Substitutions in a nanobody against an Oscillospiraceae cysteine hydrolase

The target is a cysteine hydrolase from Oscillospiraceae: MGNLQKFDKLDHAAILIVDITKEFLVSDGVKVVAESEAIVKPNQDLIAAGRAAGVPILYCNDTHRPGKPDAEFELCSDHCFAGTPGAEVIDQLAPQPQDYQIPKRRYSAFFQTDLDITLRELGVKNVIVTGVLTNICVRSTVHDAFFLGYRVFVPADCCQGSSKAIHDAALWDIDHYYGYVTDSATAIRLLSR

The starting binder is a nanobody, numbered sequentially rather than by an antibody scheme: QVQLVESGGGLVQPGGSLRLSCVASGFTFKSYYVNWFRQAPGKEREFVAGVYTGYNFTYYADSVKGRFTVSRDDAKNTVYLQMNSLKPEDTGVYYCKRSFVGTFSFLWGQGTQVTVSS

Modelled complex:
Amino acid sequence: MGNLQKFDKLDHAAILIVDITKEFLVSDGVKVVAESEAIVKPNQDLIAAGRAAGVPILYCNDTHRPGKPDAEFELCSDHCFAGTPGAEVIDQLAPQPQDYQIPKRRYSAFFQTDLDITLRELGVKNVIVTGVLTNICVRSTVHDAFFLGYRVFVPADCCQGSSKAIHDAALWDIDHYYGYVTDSATAIRLLSR
Amino acid sequence: QVQLVESGGGLVQPGGSLRLSCVASGFTFKSYYVNWFRQAPGKEREFVAGVYTGYNFTYYADSVKGRFTVSRDDAKNTVYLQMNSLKPEDTGVYYCKRSFVGTFSFLWGQGTQVTVSS
Repeated sequence: MGNLQKFDKLDHAAILIVDITKEFLVSDGVKVVAESEAIVKPNQDLIAAGRAAGVPILYCNDTHRPGKPDAEFELCSDHCFAGTPGAEVIDQLAPQPQDYQIPKRRYSAFFQTDLDITLRELGVKNVIVTGVLTNICVRSTVHDAFFLGYRVFVPADCCQGSSKAIHDAALWDIDHYYGYVTDSATAIRLLSR
Repeated sequence: QVQLVESGGGLVQPGGSLRLSCVASGFTFKSYYVNWFRQAPGKEREFVAGVYTGYNFTYYADSVKGRFTVSRDDAKNTVYLQMNSLKPEDTGVYYCKRSFVGTFSFLWGQGTQVTVSS
């Protein structure tokens, strides 16, 4: 289990916002994602603090090809086709012109994307990962970030999983073996020092 | 109990038309994906056409563009596949898949046979 208390501040940081998109958060019938309205305000606050501290904000969203073979859709529902409103970030977290947008299509924001190159060029060493789902896209992104040598921080109140039990289990893995589970208030404090 | 039932298949000559229906029963969602797949004997299922009802977004396999059209009747909880200018290679069992983004889950229908021959 990581010892968060050893950090006075996070320099060389970036904030990764994973899949907080219209189709996942504003579409009806999404009980787990519908309950994720609680993650909107903490993410807003974190993004605002990151911008005030000069921290890069990177939006990492599912972007699938309509009408093309995609093995992911053999295992779960279709979602987030490129060029559709559903694949866009929710209005409450709307990207600014200086922010980065990293399209992805196999859970992890790192897997076969330009995220790693982008973070290296920005000199990033510490990544804060938020979004949905804690147990899938967030978890996979945390996994890859750790494997690539980044220090990883996950504000639990900025994430939503498939259920509370599954969310908690994913955070347990992260906190014990991949990074540091925290909350938005603590992350903001560490960015503002 | 949630069920999907395809109907409207049959025997038709090349150049003819058929309209398939995919009816859901047991509950209603406002936004969902419906995909049509087909399977010829000895082949893998292949994607044909789909719709996402939340933004009225339709998409098609290259082999059917311009010939097939997806439409829906939300009051009847039904999605249609209009198949025009049918060819022998369109022969197969047609399945609908209904997907629910929030649970990352889906259901398959049992299929309806389409046969295009002289």

All structures and binding outcomes here are computer predictions, not measurements.

Does Y33F/Y52I/Y55I strengthen the binder's predicted hold on the target? Binder Y33 hydrogen-bonds to target E23, Y52 to target S27, and Y55 rests on target P85 and G86. No, predicted binding gets far weaker. No reliable pose emerges; losing three hydroxyls and two rings together may remove too much of the contact surface.

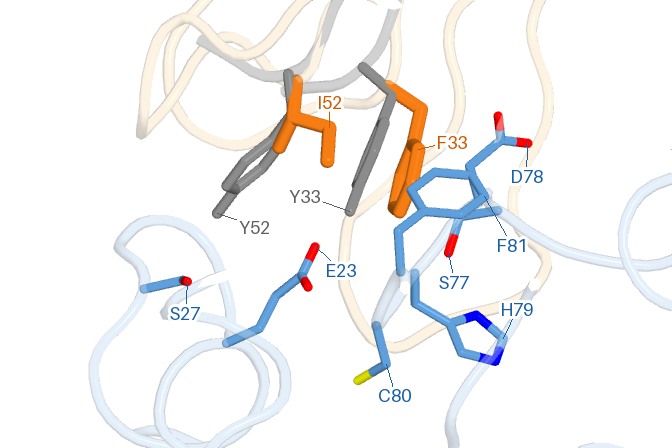
Y33F and Y52I on the earlier pose near target E23, S27 and F81, with old side chains gray, new ones orange and target residues blue. Throughout, dashed lines are the polar contacts of just the one model drawn; the description keeps to bonds found in a majority of the models.

If F57M/Y59A/S105A were the only difference from the starting design, would predicted binding remain the same? Binder F57 and Y59 cover target P66 and F81, while S105 grazes target S77. No, it would decrease sharply. The binder's placement becomes uncertain, plausibly because that patch loses its aromatic cover.

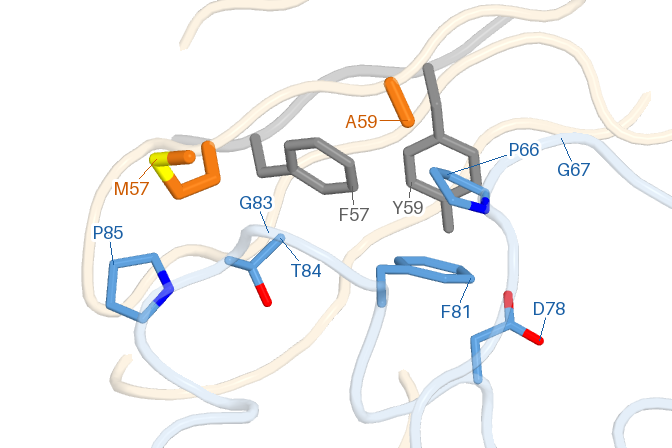
F57M and Y59A near target P66, F81 and T84.

Can you tell whether S31R/K97L/V101Y improves predicted affinity? Binder S31 hydrogen-bonds to target D28, K97 forms a salt bridge with target D78, and V101 meets target E23, F24 and H79. Predicted affinity drops steeply, with no dependable pose. Leucine cannot make the salt bridge, though either bulkier substitution could also interfere.

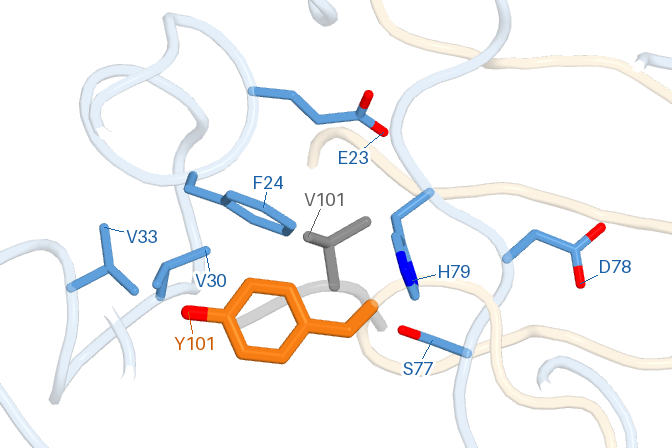
V101Y on the earlier pose near target E23, F24 and H79.

Does the F29S/Y33I variant retain less predicted affinity than the starting design? Binder F29 touches target G29, and Y33 contacts target E23, D78, H79 and F81. No, it holds more and becomes the best design so far. Binder S29 makes no lasting contact, I33 lies against target D78 and F81, and binder Y52 takes over the hydrogen bond to target E23. That rearrangement may help, but neither substitution is tested alone.

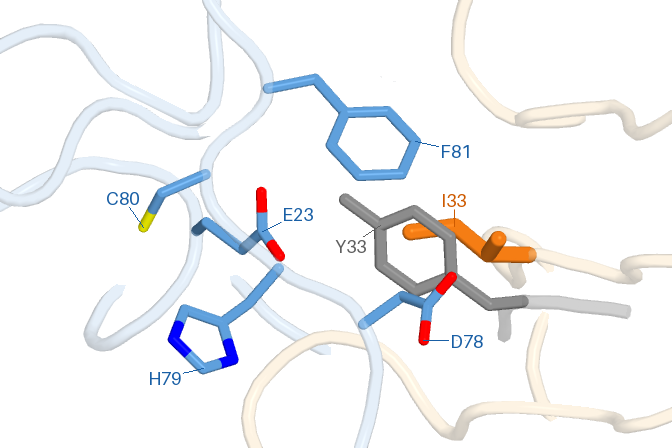
Y33I near target E23, D78 and F81.

How is predicted binding affected by K30S/N35D/F104Y? Binder K30 skims target D28, N35 hydrogen-bonds to target D78, and F104 sits against target F24, C76 and L133. Negatively, so the variant is dropped. Binder S30 hydrogen-bonds to target D28 and Y104 keeps the old contacts, but D35 puts a negative charge beside target D78, making repulsion the likely cause.

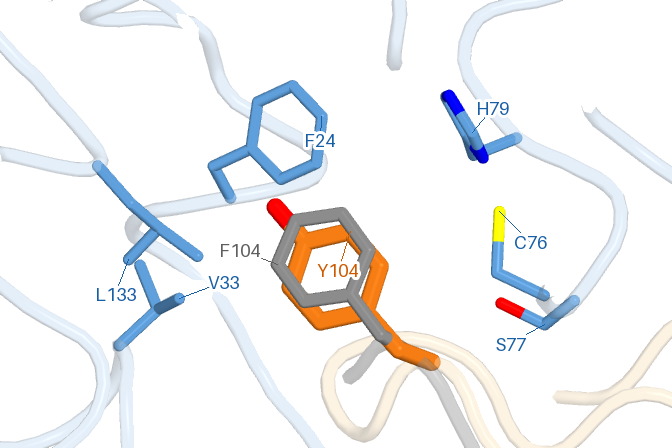
F104Y near target F24, C76 and L133.

Would K30H/Y52M/F57W leave the nanobody binding any differently from the best design so far? Binder K30 brushes target D28, Y52 hydrogen-bonds to target E23, and F57 covers target P66, F81 and T84. Yes, it is predicted to bind much more weakly, without a settled pose. Methionine lacks tyrosine's hydroxyl and tryptophan may be too large, so either could contribute.

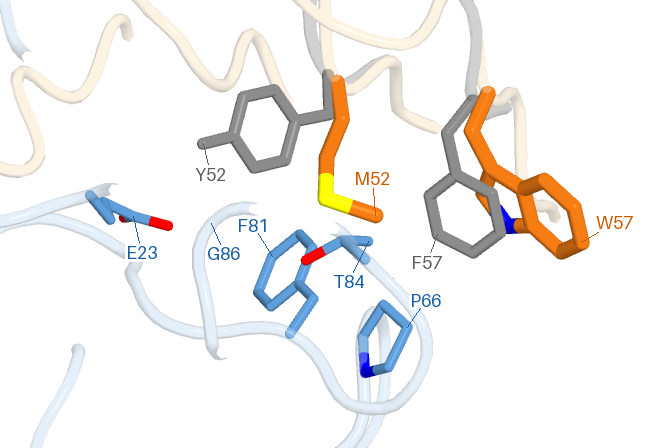
F57W and Y52M on the earlier pose near target E23, P66 and F81.

Does S31G/V101F/G102W strengthen the modelled hold? Binder V101 rests on target E23, while S31 and G102 only skim the target. No, predicted binding gets weaker. Binder F101 adds contact with target S27 and W102 reaches target S36 and Q160, but binder Y55 loses its hydrogen bond to the target G86 backbone and F57 leaves target F81. The added bulk may shift the binder's CDR2 loop.

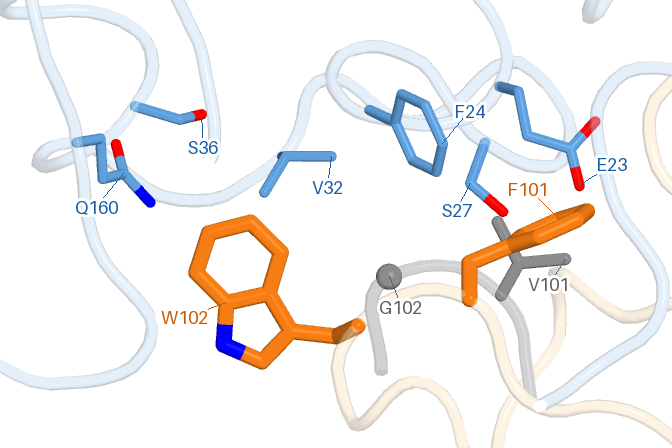
G102W and V101F near target E23, S36 and Q160, with the old binder laid onto the new pose.

If only Y55F/F57Q/F106S changed, would predicted binding remain the same? Binder Y55 lies along target T84 to G86, F57 on target P66 and F81, and F106 along target L75 to S77. No, it would decrease greatly. No convincing complex results, perhaps because small or flexible polar residues replace rings poorly and F55 lacks a hydroxyl.

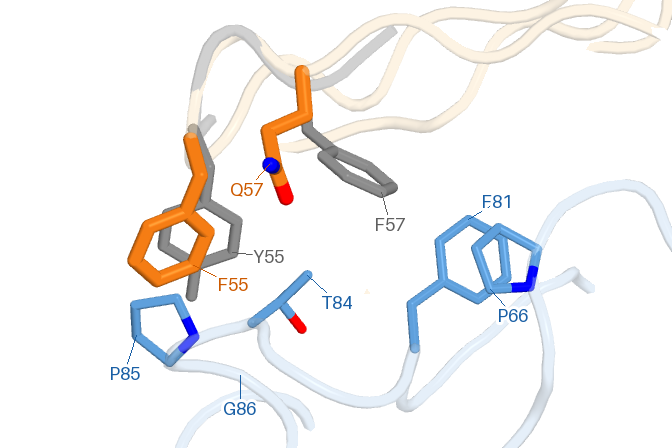
Y55F and F57Q on the earlier pose near target P66, P85 and G86.

Can you say whether F57I/Y59L/F104H improves computed affinity? Binder F57 and Y59 share target P66 and F81, and F104 meets target F24, C76 and L133. Computed affinity falls a long way, and the pose is unresolved. Greasy side chains may be insufficient at binder positions 57 and 59 without flat rings, although H104 could share the blame.

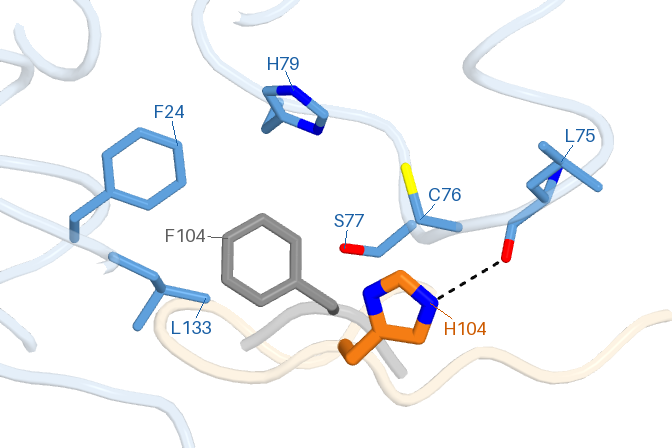
F104H near target F24, C76 and L133.

Does the S29L/I33Y/F100Y variant retain less predicted affinity than the best design so far? Binder S29 has no stable partner, I33 touches target D78 and F81, and F100 grazes target S77. Yes, it retains far less and cannot be placed reliably. The contacts do not explain this, since the starting design accommodates Y33.

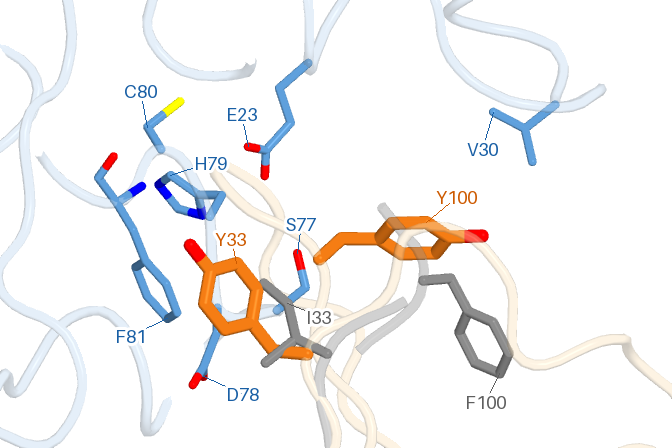
I33Y and F100Y on the earlier pose near target S77, D78 and F81.

How is modelled binding affected by N35Q/G54A/S105E? Binder N35 hydrogen-bonds to target D78, G54 has no regular contact, and S105 brushes target S77. Positively, and all three substitutions are carried forward. Binder Q35 keeps its bond and S99 gains one to target D78, while A54 and E105 add no contacts. Better hydrogen bonding around that carboxylate may explain the gain, though no single substitution can be credited.

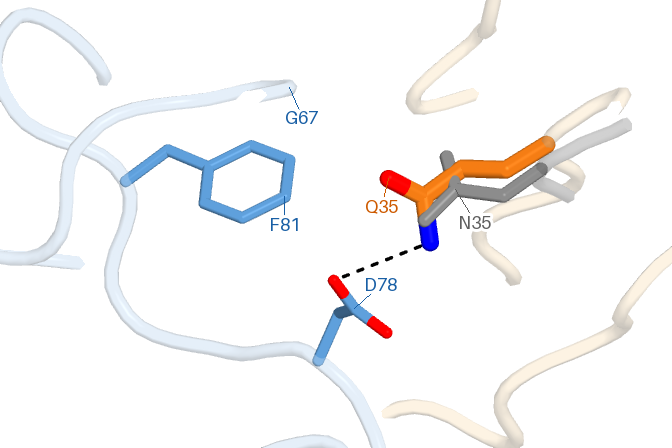
N35Q near target G67, D78 and F81.

Would N56D/S99D/F104D make the nanobody bind any differently? Binder N56 has no steady partner, S99 hydrogen-bonds to target D78, and F104 contacts target F24, C76, H79 and L133. Yes, it is predicted to bind more weakly. Binder D104 gains a salt bridge with target K31 but loses most of the ring's packing, D99 gives up the bonds to target D78, and D56 remains unengaged. The losses may outweigh the new bridge in this combination.

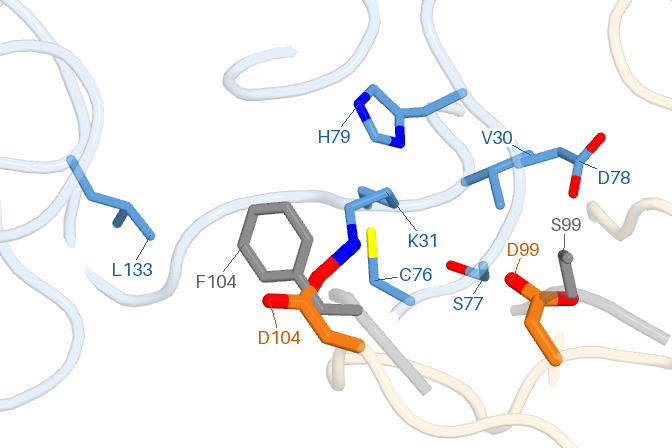
F104D and S99D near target K31, S77 and D78.

Does S99D/V101P/F104D strengthen the predicted hold? Binder S99 and F104 start with those same contacts, and V101 rests on target E23. Yes, it strengthens predicted binding and becomes the best design so far. Binder D104 again pairs with target K31, while D99 and P101 make little or no contact. Elsewhere, binder S31 and Y52 gain hydrogen bonds to the backbones of target D28 and V30, respectively. This variant differs from the previous one only in having P101 and keeping N56, so proline may shape CDR3 favorably, or D56 may have been costly.

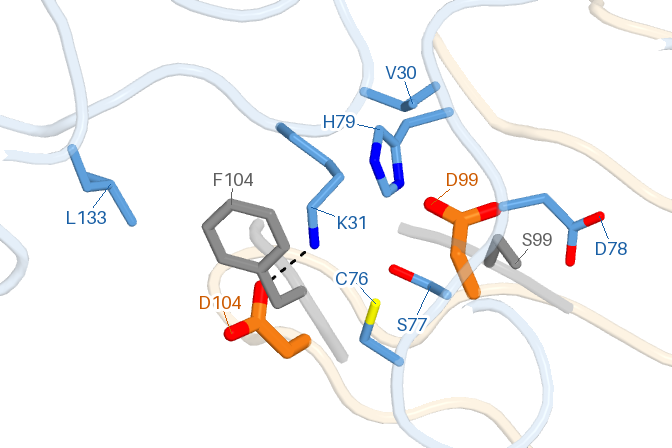
F104D and S99D near target V30, K31 and C76.

If F57W/Y59Q/D99S were the only difference from the best design so far, would predicted binding remain the same? Binder F57 touches target P66 and T84, Y59 covers target P66, G67 and F81, and D99 skims target V30 and S77. No, it would decrease sharply, leaving no trustworthy pose. Earlier designs tolerate S99, so suspicion falls on the two CDR2 substitutions.

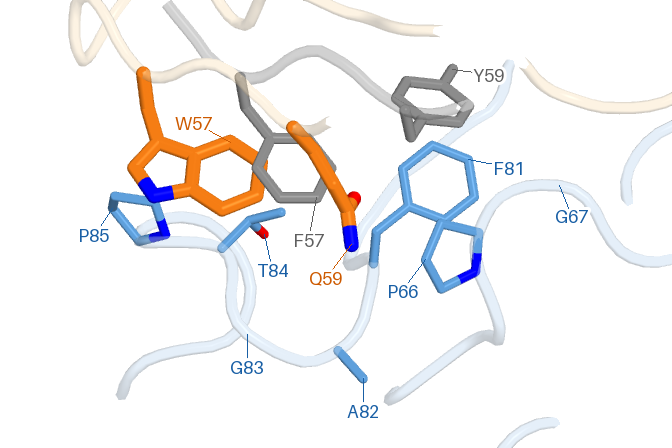
F57W and Y59Q near target P66, F81 and T84.

Can you tell whether I33M/Y55S/D104R improves expected affinity? Binder I33 meets target V30, D78 and F81, Y55 lies on target D28, P85 and G86, and D104 pairs with target K31. Expected affinity drops greatly, and the binder's position is unclear. Arginine may repel target K31, while serine probably cannot replace the tyrosine's packing.

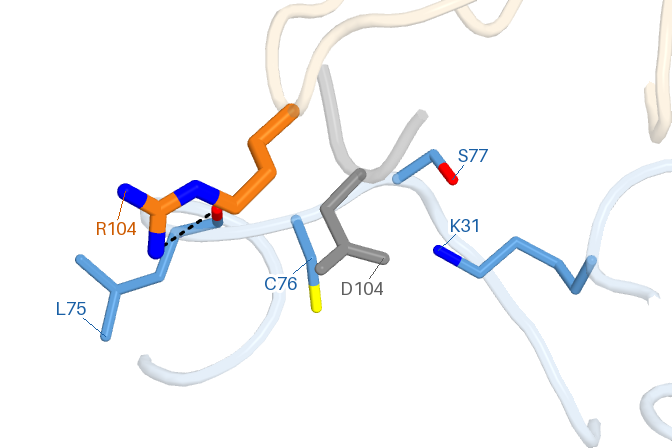
D104R near target K31, C76 and S77.

Does the Y32H/Y55R variant retain less predicted affinity than the best design so far? Binder Y32 only brushes target V30, whereas Y55 rests on target D28, P85 and G86. Yes, it retains much less, with no well-defined pose. Losing the ring against the target's proline is a plausible cause, though H32 may contribute.

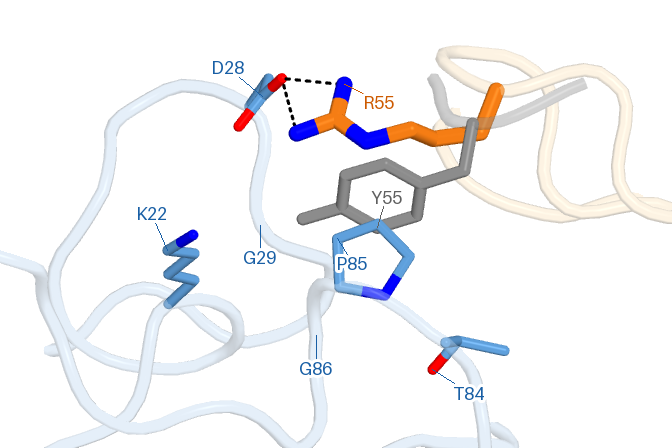
Y55R near target D28, P85 and G86.

How is predicted binding affected by Y55G/F106Y? Binder Y55 covers that same patch, and F106 lies against target E74, C76 and S77. Very negatively. Binder Y106 adds hydrogen bonds to the backbones of target F73 and C76, but G55 makes no lasting contact, and binder Y52 and K97 lose their bonds to the target backbone. The new bonds apparently cannot repay these losses.

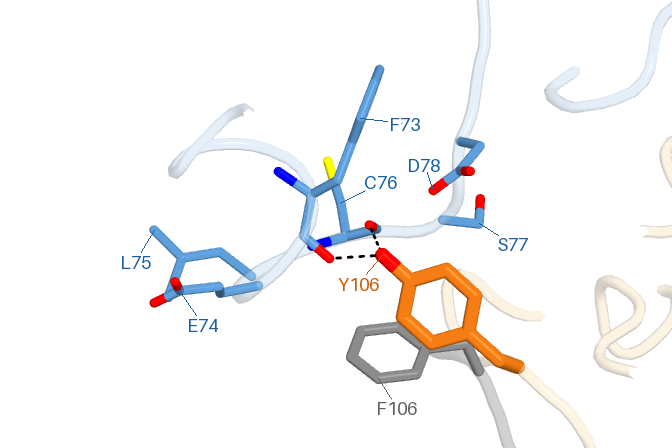
F106Y near target F73, C76 and S77.

The best design overall carries F29S/Y33I/N35Q/G54A/S99D/V101P/F104D/S105E and is predicted to bind far better than the start, with moderate confidence in its interface. Its sequence is: QVQLVESGGGLVQPGGSLRLSCVASGFTSKSYIVQWFRQAPGKEREFVAGVYTAYNFTYYADSVKGRFTVSRDDAKNTVYLQMNSLKPEDTGVYYCKRDFPGTDEFLWGQGTQVTVSS

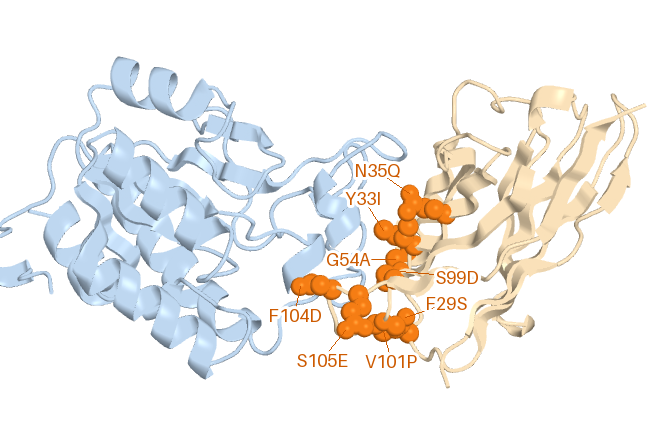
The final complex, with the target pale blue, the binder pale orange and side chains that differ from the start as orange spheres.

The predictions favor keeping binder Y55, F57 and Y59 as an aromatic surface over target P66, F81 and T84 to G86. Every variant altering any of them fares far worse, though always alongside other substitutions. Around target D78, they favor a compact hydrophobic side chain at binder position 33, a neutral hydrogen-bond donor at 35 and a positive lysine at 97. Binder S31 and Y52 supply hydrogen bonds to target D28, E23 and V30, and binder F106 supplies a ring against target C76. An aspartate at binder position 104 can pair with target K31, but comes with a gain only in the variant that also has P101 and N56.

The predictions disfavor combinations that put an acid at binder position 35, arginine at 104 or bulky rings at 101 and 102, and those that gain new contacts at the expense of the CDR2 aromatic surface.